Side-chain substitutions in a minibinder against a DUF448 domain-containing protein

The target was the DUF448 domain-containing protein of Helicobacter saguini.

Target sequence: MRTCIACRKKELQKSLIRLKIEKKIRLYNGFGRSFYLCKECLNSDNSLKSLKKIAKSNDVSEQLKEIREICQQL

Starting binder sequence: SLSMIADEADRILDMADDENTRMYAISDLRDLIEMAEGSDSKKARRLAKAARGLLSVIEAGDKKKFLKAFFRFDFHAIDVLMEDLANENNQ

Predicted starting complex, target first:
């Protein structure tokens, strides 16, 4: 059980998307600090407020769009 | 540092979430508590308090209280992670 950083709801770790910040928001690569988003928060604007606090970027929405596209291809 | 505390908390959460590896988190919890209690960060000090609660529950083998203690630790670990990431991105 891990917690979505945006909505703070707890879910099974395997049902969450594990991410990191490395210049931009990326899928977790097994190293360093990570955070989790539920699928609902990834696919909505719920995560923007929380992610803007931790990412120094004006294009957080575009970065999330890229992550959504990657996750749809899985 | 906050990055070391956040990284250690993430590993502890992975170990403690699995009942088969939960007991391995004990030494890591003690190390985190030492680092976090020595921190200037209010969020790190709150995480240390939650870590002491989780450590106590694991050492006692109290499965009834484990999930609540684990969740309180996770909540504060997120706060420390957000502070750490925000500080790194502050330019």
């Amino acid at each position: 059980m891990r917690t979505c950083i945006a909505c703070r709801k707890k879910e099974l770790q395997k049902s969450l998307i594990r991410l990191k910040i490395e210049k931009k928001i990326r899928l977790y690569n097994g190293f360093g600090r990570s955070f989790y988003l539920c699928k609902e928060c990834l696919n909505s604007d719920n995560s923007l407020k929380s992610l803007k606090k931790i990412a120094k970027s004006n294009d957080v929405s575009e970065q999330l769009k890229e992550i959504r596209e990657i996750c749809q291809q899985l | 540092s906050l990055s070391m505390i956040a990284d250690e908390a993430d590993r502890i959460l992975d170990m403690a979430d699995d009942e088969n590896t939960r007991m391995y988190a004990i030494s890591d919890l003690r190390d985190l508590i030492e680092m976090a209690e020595g921190s200037d960060s209010k969020k790190a000090r709150r995480l240390a308090k939650a870590a002491r609660g989780l450590l106590s529950v694991i050492e006692a083998g109290d499965k009834k209280k484990f999930l609540k203690a684990f969740f309180r630790f996770d909540f504060h670990a997120i706060d420390v992670l957000m502070e750490d990431l925000a500080n790194e991105n502050n330019q």

Every structure and outcome described here came from computation, and no binding was measured.

Trial 1. F75D/L81M altered the binder's fourth helix, where Phe75 packed against target Arg8 and hydrogen-bonded to it through the backbone, and Leu81 lay against target Arg33 and Phe35. The pair was computed to be neutral, and the starting design remained the incumbent, or best design so far. Asp75 formed salt bridges with target Arg8 and Lys10, and Met81 additionally reached Ile5. Binder Asp7 and Asp74 also gained salt bridges, but Glu88 lost its bridge to target Arg33, so gains and losses may have cancelled.

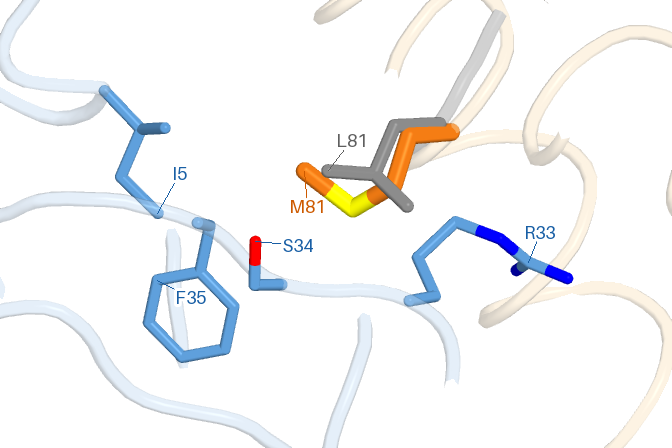
L81M beside target Ile5, Arg33, Ser34 and Phe35, with the old side chain in gray, the new one in orange and target residues in blue. In every panel, a dashed line is a polar contact in that particular model; the text follows the consensus of the predictions, so the two can differ.

Trial 2. K63E/L85Y replaced two fourth-helix residues: Lys63, which had no stable target contact, and Leu85, which rested on target Ile54. This combination was computed to be favorable and became the incumbent. Glu63 likewise made no lasting contact, whereas Tyr85 packed against target Ile21, Arg33, Phe35 and Ile54 and hydrogen-bonded to the Ile21 backbone. The broad ring and its hydroxyl were the likelier source of the gain, although added negative charge might also have suited this basic target.

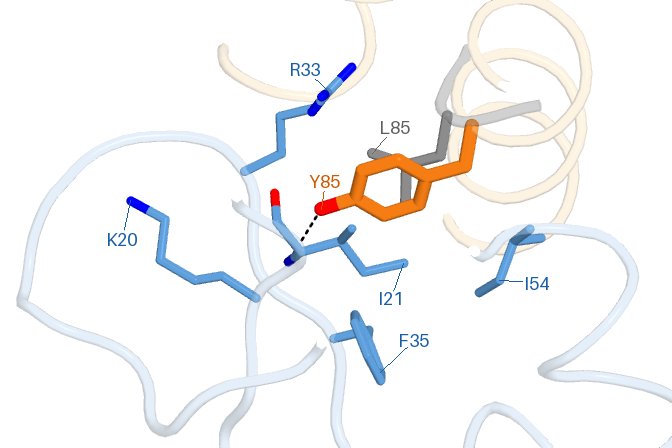
L85Y among target Lys20, Ile21, Arg33, Phe35 and Ile54.

Trial 3. Y85R exchanged that tyrosine, with its packing and its bond to target Ile21, for a flexible cation. The result was computed to be strongly unfavorable. The prediction gave no reliable placement, so no contacts could be assigned to Arg85. A positive charge was plausibly ill suited to a largely hydrophobic site bordered by target Arg33.

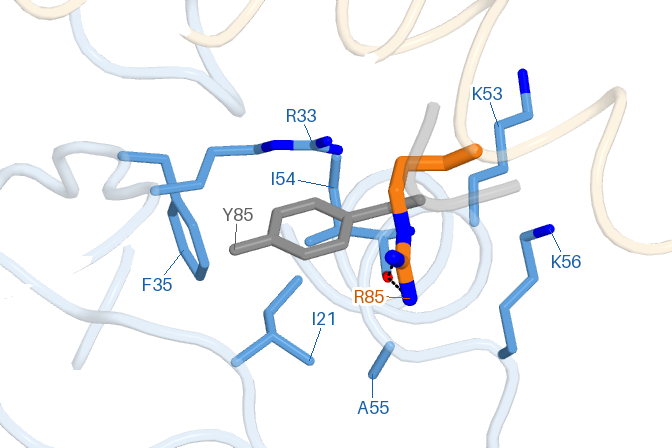
Y85R with target Ile21, Arg33, Phe35 and Lys53 through Lys56.

Trial 4. A86I enlarged a fourth-helix alanine that only grazed target Lys53 and Ile54. Its effect was computed to be neutral, and the incumbent was retained. Ile86 packed against Lys53, but this added contact evidently counted for little in that design.

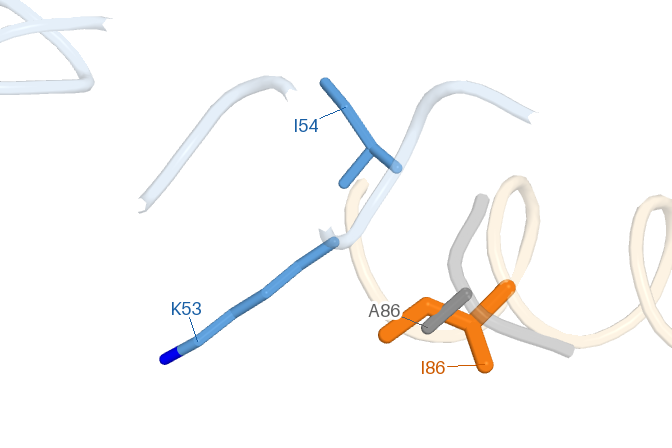
A86I next to target Lys53 and Ile54.

Trial 5. M82R introduced a charge where the binder's Met82 packed against target Ile5 and Ile54. It was computed to be unfavorable and was discarded. Arg82 still touched Ile5 and hydrogen-bonded to its backbone, but it left Ile54 and approached the like charge of target Arg8. Binder Tyr85 also lost its bond to target Ile21. Repulsion and poorer hydrophobic packing probably outweighed the new hydrogen bond.

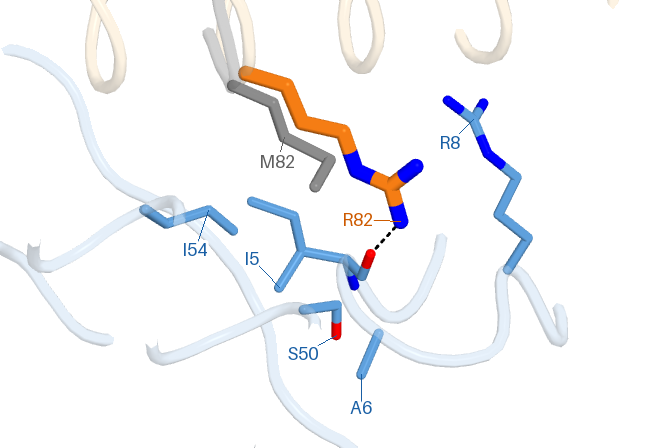
M82R with target Ile5, Ala6, Arg8, Ser50 and Ile54.

Trial 6. Y85F removed only the hydroxyl of binder Tyr85, the group able to hydrogen-bond to the backbone of target Ile21. The substitution was computed to be unfavorable. Phe85 packed against the same target residues as tyrosine but lacked that bond, and binder Asp10 lost its bond to the target Ser34 backbone. The comparison suggested that the hydroxyl contributed something beyond the ring's packing.

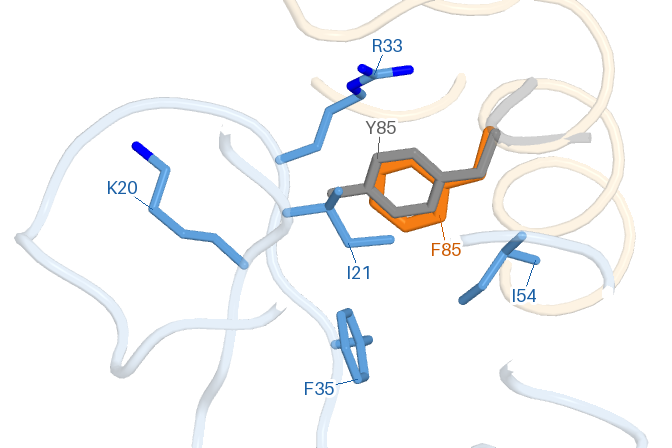
Y85F among target Lys20, Ile21, Arg33, Phe35 and Ile54.

Trial 7. F71L/D84S shortened two side chains in the fourth helix. Phe71 had packed against target Met1 and Lys10, and Asp84 had both packed against and formed a salt bridge with target Arg33. Together the substitutions were computed to be favorable, giving a new incumbent. Leu71 kept only the Lys10 contact, Ser84 hydrogen-bonded to Arg33, and binder Tyr85 no longer touched target Phe35. These sparser contacts did not explain the gain, and neither substitution could be credited separately.

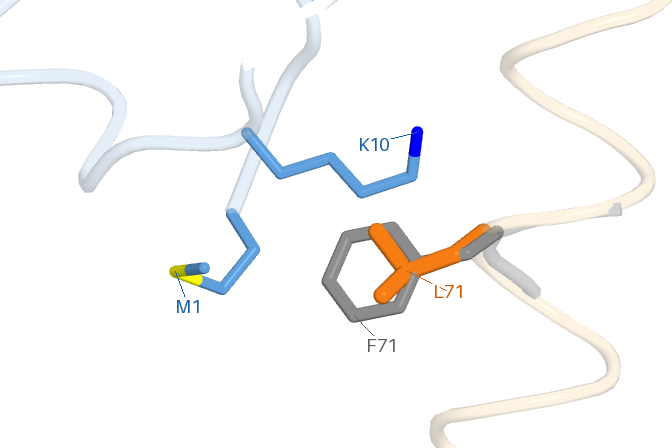
F71L beside target Met1 and Lys10.

Trial 8. F75G deleted the binder's aromatic side chain that lay against target Arg8. This was computed to be favorable and was carried forward. Gly75 scarcely met Arg8, but binder Leu71 now reached target Met1, and binder Asn89 hydrogen-bonded to the target Ile54 backbone. Glycine usually costs helix stability, so removing the ring may have compensated by letting the helix settle better. Like the aspartate of trial 1, it suggested that the ring was dispensable.

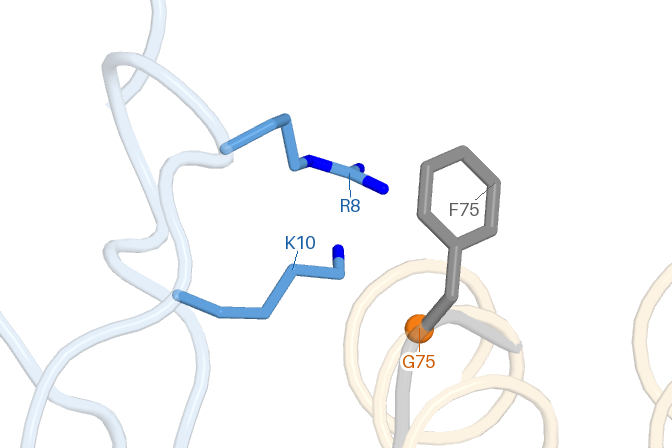
F75G near target Arg8 and Lys10.

Trial 9. R11L affected the binder's first helix, where Arg11 hydrogen-bonded to target Tyr28 and the Gly32 backbone while lying near the like charge of Arg18. The prediction was strongly unfavorable. Leu11 made no persistent target contact, although binder Asp7 gained a bond to the target Arg33 backbone. Arginine's long reach and hydrogen bonds to the target loop apparently mattered more than any repulsion from Arg18.

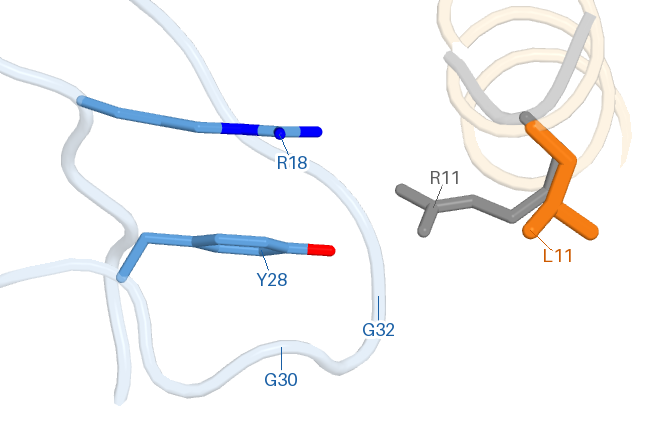
R11L with target Arg18, Tyr28, Gly30 and Gly32.

Trial 10. Y85L restored the original leucine in place of the tyrosine that bonded to target Ile21 and packed against Ile21, Arg33 and Ile54. The reversion was computed to be strongly unfavorable. Leu85 retained Arg33 and Ile54 but did not reach Ile21, and binder Arg11 lost its bond to target Tyr28. New bonds from binder Asn89 to the target backbone did not compensate. This supported tyrosine as the main source of the gain in trial 2, probably through both ring and hydroxyl.

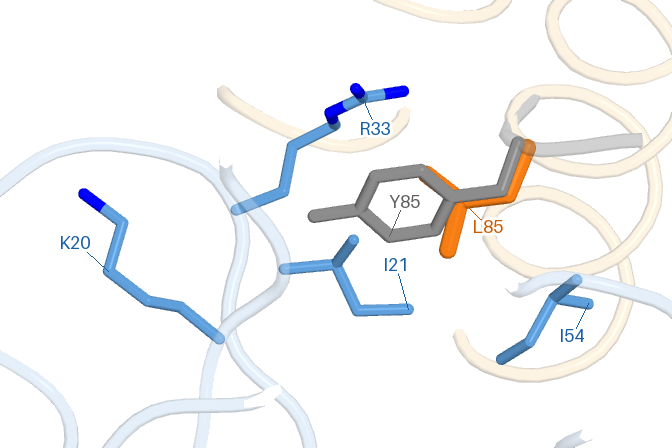
Y85L among target Lys20, Ile21, Arg33 and Ile54.

Trial 11. L81F/E88Q changed binder Leu81, which packed against target Arg33 and Phe35, and Glu88, which formed a salt bridge with Arg33. Computation rated the pair strongly unfavorable. Phe81 extended its packing to target Ile5 and Ile54, while Gln88 lost the bridge and merely brushed Lys56. In the first helix, Asp7 gained a bridge to target Arg33 as Ser3 lost contact with it. Either the missing charge or crowding by the ring could have been responsible.

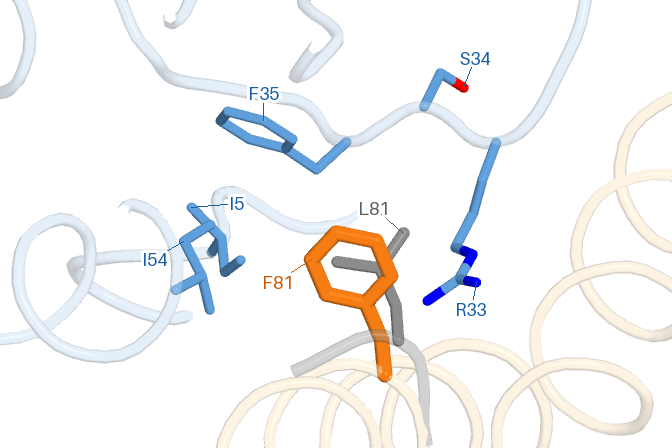
L81F with target Ile5, Arg33, Ser34, Phe35 and Ile54.

Trial 12. A86I was applied to the current incumbent, in which Ala86 made only glancing contact with target Lys53. Here it was computed to be favorable and was adopted. Ile86 packed against Lys53, presumably along the lysine's aliphatic stem. The same contact had brought no benefit in trial 4, so the intervening F71L/D84S and F75G may have altered its value, although the contacts did not show how.

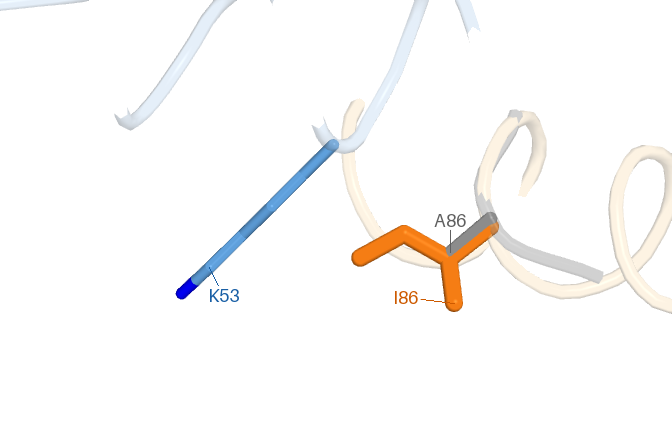
A86I next to target Lys53.

Trial 13. A6M lengthened a first-helix alanine that packed against target Arg33. The substitution was computed to be strongly unfavorable. Met6 still touched Arg33, but binder Asp10 lost its salt bridge to target Arg18, and binder Arg11 its bond to target Tyr28. The larger side chain may have displaced the helix enough to break these neighboring polar contacts.

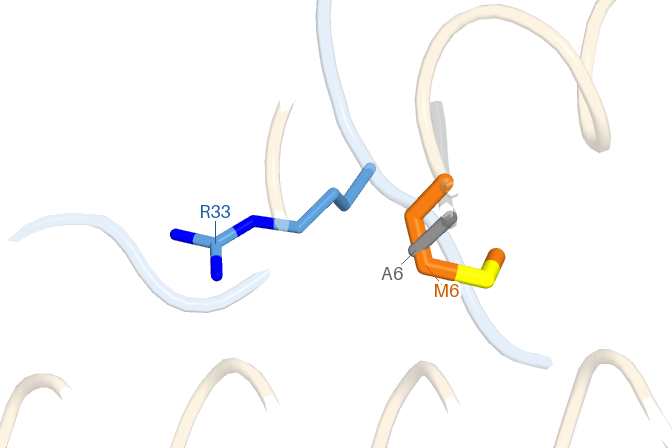
A6M against target Arg33.

Trial 14. L67I/E88K replaced binder Leu67, which rested on target Met1, and reversed the charge of Glu88, the salt-bridge partner of target Arg33. This design was computed to be strongly unfavorable. Neither new residue held a target contact. Binder Asp7 engaged target Arg33, but Ser3 lost touch with it, and binder Arg11 no longer bonded to target Tyr28. Charge reversal was a plausible cause, though it could not be separated from the lost Met1 packing.

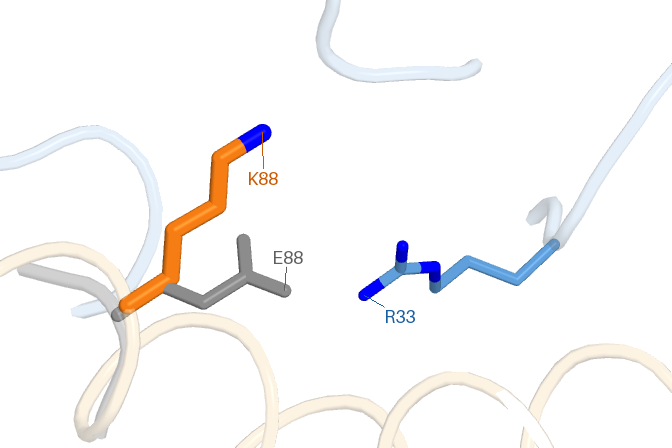
E88K near target Arg33.

Trial 15. A6G removed the methyl group with which binder Ala6 packed against target Arg33. The outcome was computed to be strongly unfavorable. Gly6 made only marginal contact, and the bonds from binder Arg11 to target Tyr28 and from binder Asn89 to the target Lys53 backbone disappeared. Taken with A6M, this suggested that alanine supplied just enough bulk while also stabilizing the helix.

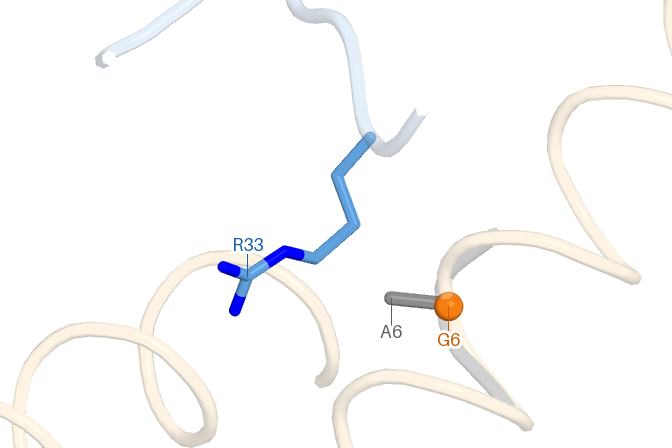
A6G against target Arg33.

Trial 16. D7I/E88R removed two of the binder's acidic residues: Asp7, which lay against target Gly32, and Glu88, which paired with target Arg33. The combination was computed to be strongly unfavorable. Ile7 packed against Arg33 instead of Gly32, and Arg88 placed a like charge near Arg33. The contacts of binder Ser3 and Arg11 with the target also diminished. Repulsion probably contributed, since every design lacking Glu88 fared much worse, but each also carried another substitution.

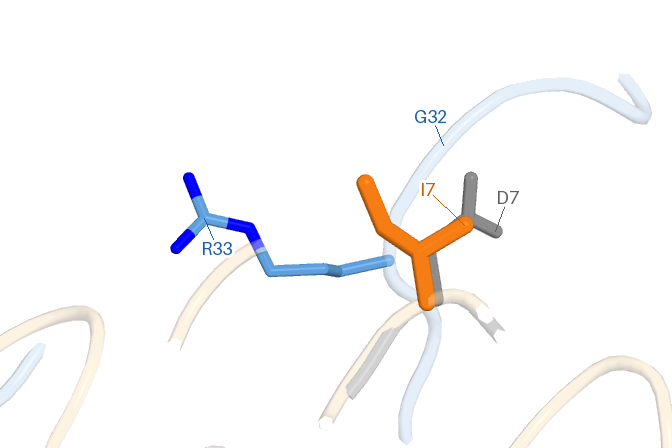
D7I beside target Gly32 and Arg33.

Trial 17. I78W/I86D altered binder Ile78, which packed against target Thr3, Ile5 and Arg8, and Ile86, which lay against target Lys53. It was computed to be strongly unfavorable. Trp78 touched the same residues as isoleucine, whereas Asp86 hardly reached Lys53 and formed no salt bridge. Despite new polar contacts elsewhere, binder Phe70 left target Arg2 and binder Arg11 lost target Tyr28. The bulk of tryptophan, the lost packing at position 86, or both may have been responsible.

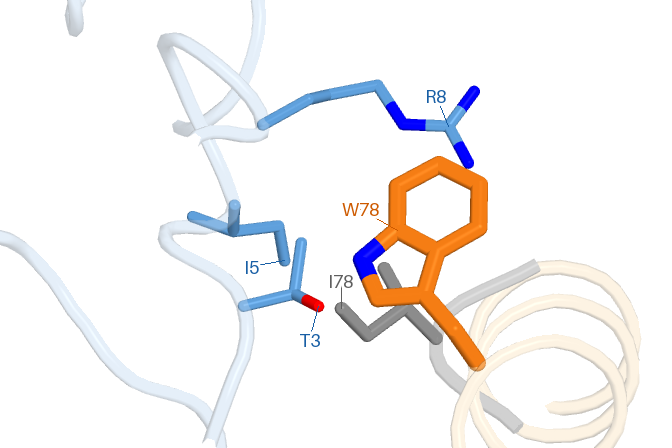
I78W with target Thr3, Ile5 and Arg8.

The best design overall was the incumbent from trial 12, carrying K63E/F71L/F75G/D84S/L85Y/A86I. It was computed to be far more favorable than the starting design, and its interface was predicted with confidence.

Final binder sequence: SLSMIADEADRILDMADDENTRMYAISDLRDLIEMAEGSDSKKARRLAKAARGLLSVIEAGDEKKFLKAFLRFDGHAIDVLMESYINENNQ

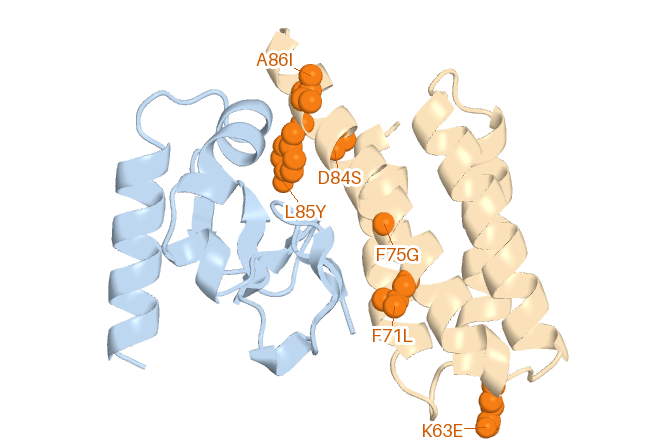
The final complex, with the target in pale blue, the binder in pale orange and side chains differing from the start as orange spheres.

The predictions favored a binder that met this basic target with acidic and closely fitting nonpolar side chains on its first and fourth helices. Binder Asp10 and Asp14 paired with target Arg2 and Arg18, Asp74 with Arg2, Asp79 with Arg8, and Glu88 with Arg33. Of these, only Glu88 was varied, and never alone. Binder Arg11 was the instructive exception, probably because it hydrogen-bonded to target Tyr28.

The best-supported preference was for tyrosine at binder position 85, with its ring against target Ile21, Arg33 and Ile54 and a hydrogen bond to the Ile21 backbone. Nearby, the aliphatic binder residues Ile78, Leu81 and Met82 covered target Ile5, Phe35 and Ile54. The computations also preferred alanine at binder position 6, glycine over phenylalanine at 75 and, in the later background, isoleucine at 86. They argued against positive charge at 82, 85 and probably 88, against a longer or absent side chain at 6 and, less certainly, against large aromatic residues at 78 and 81.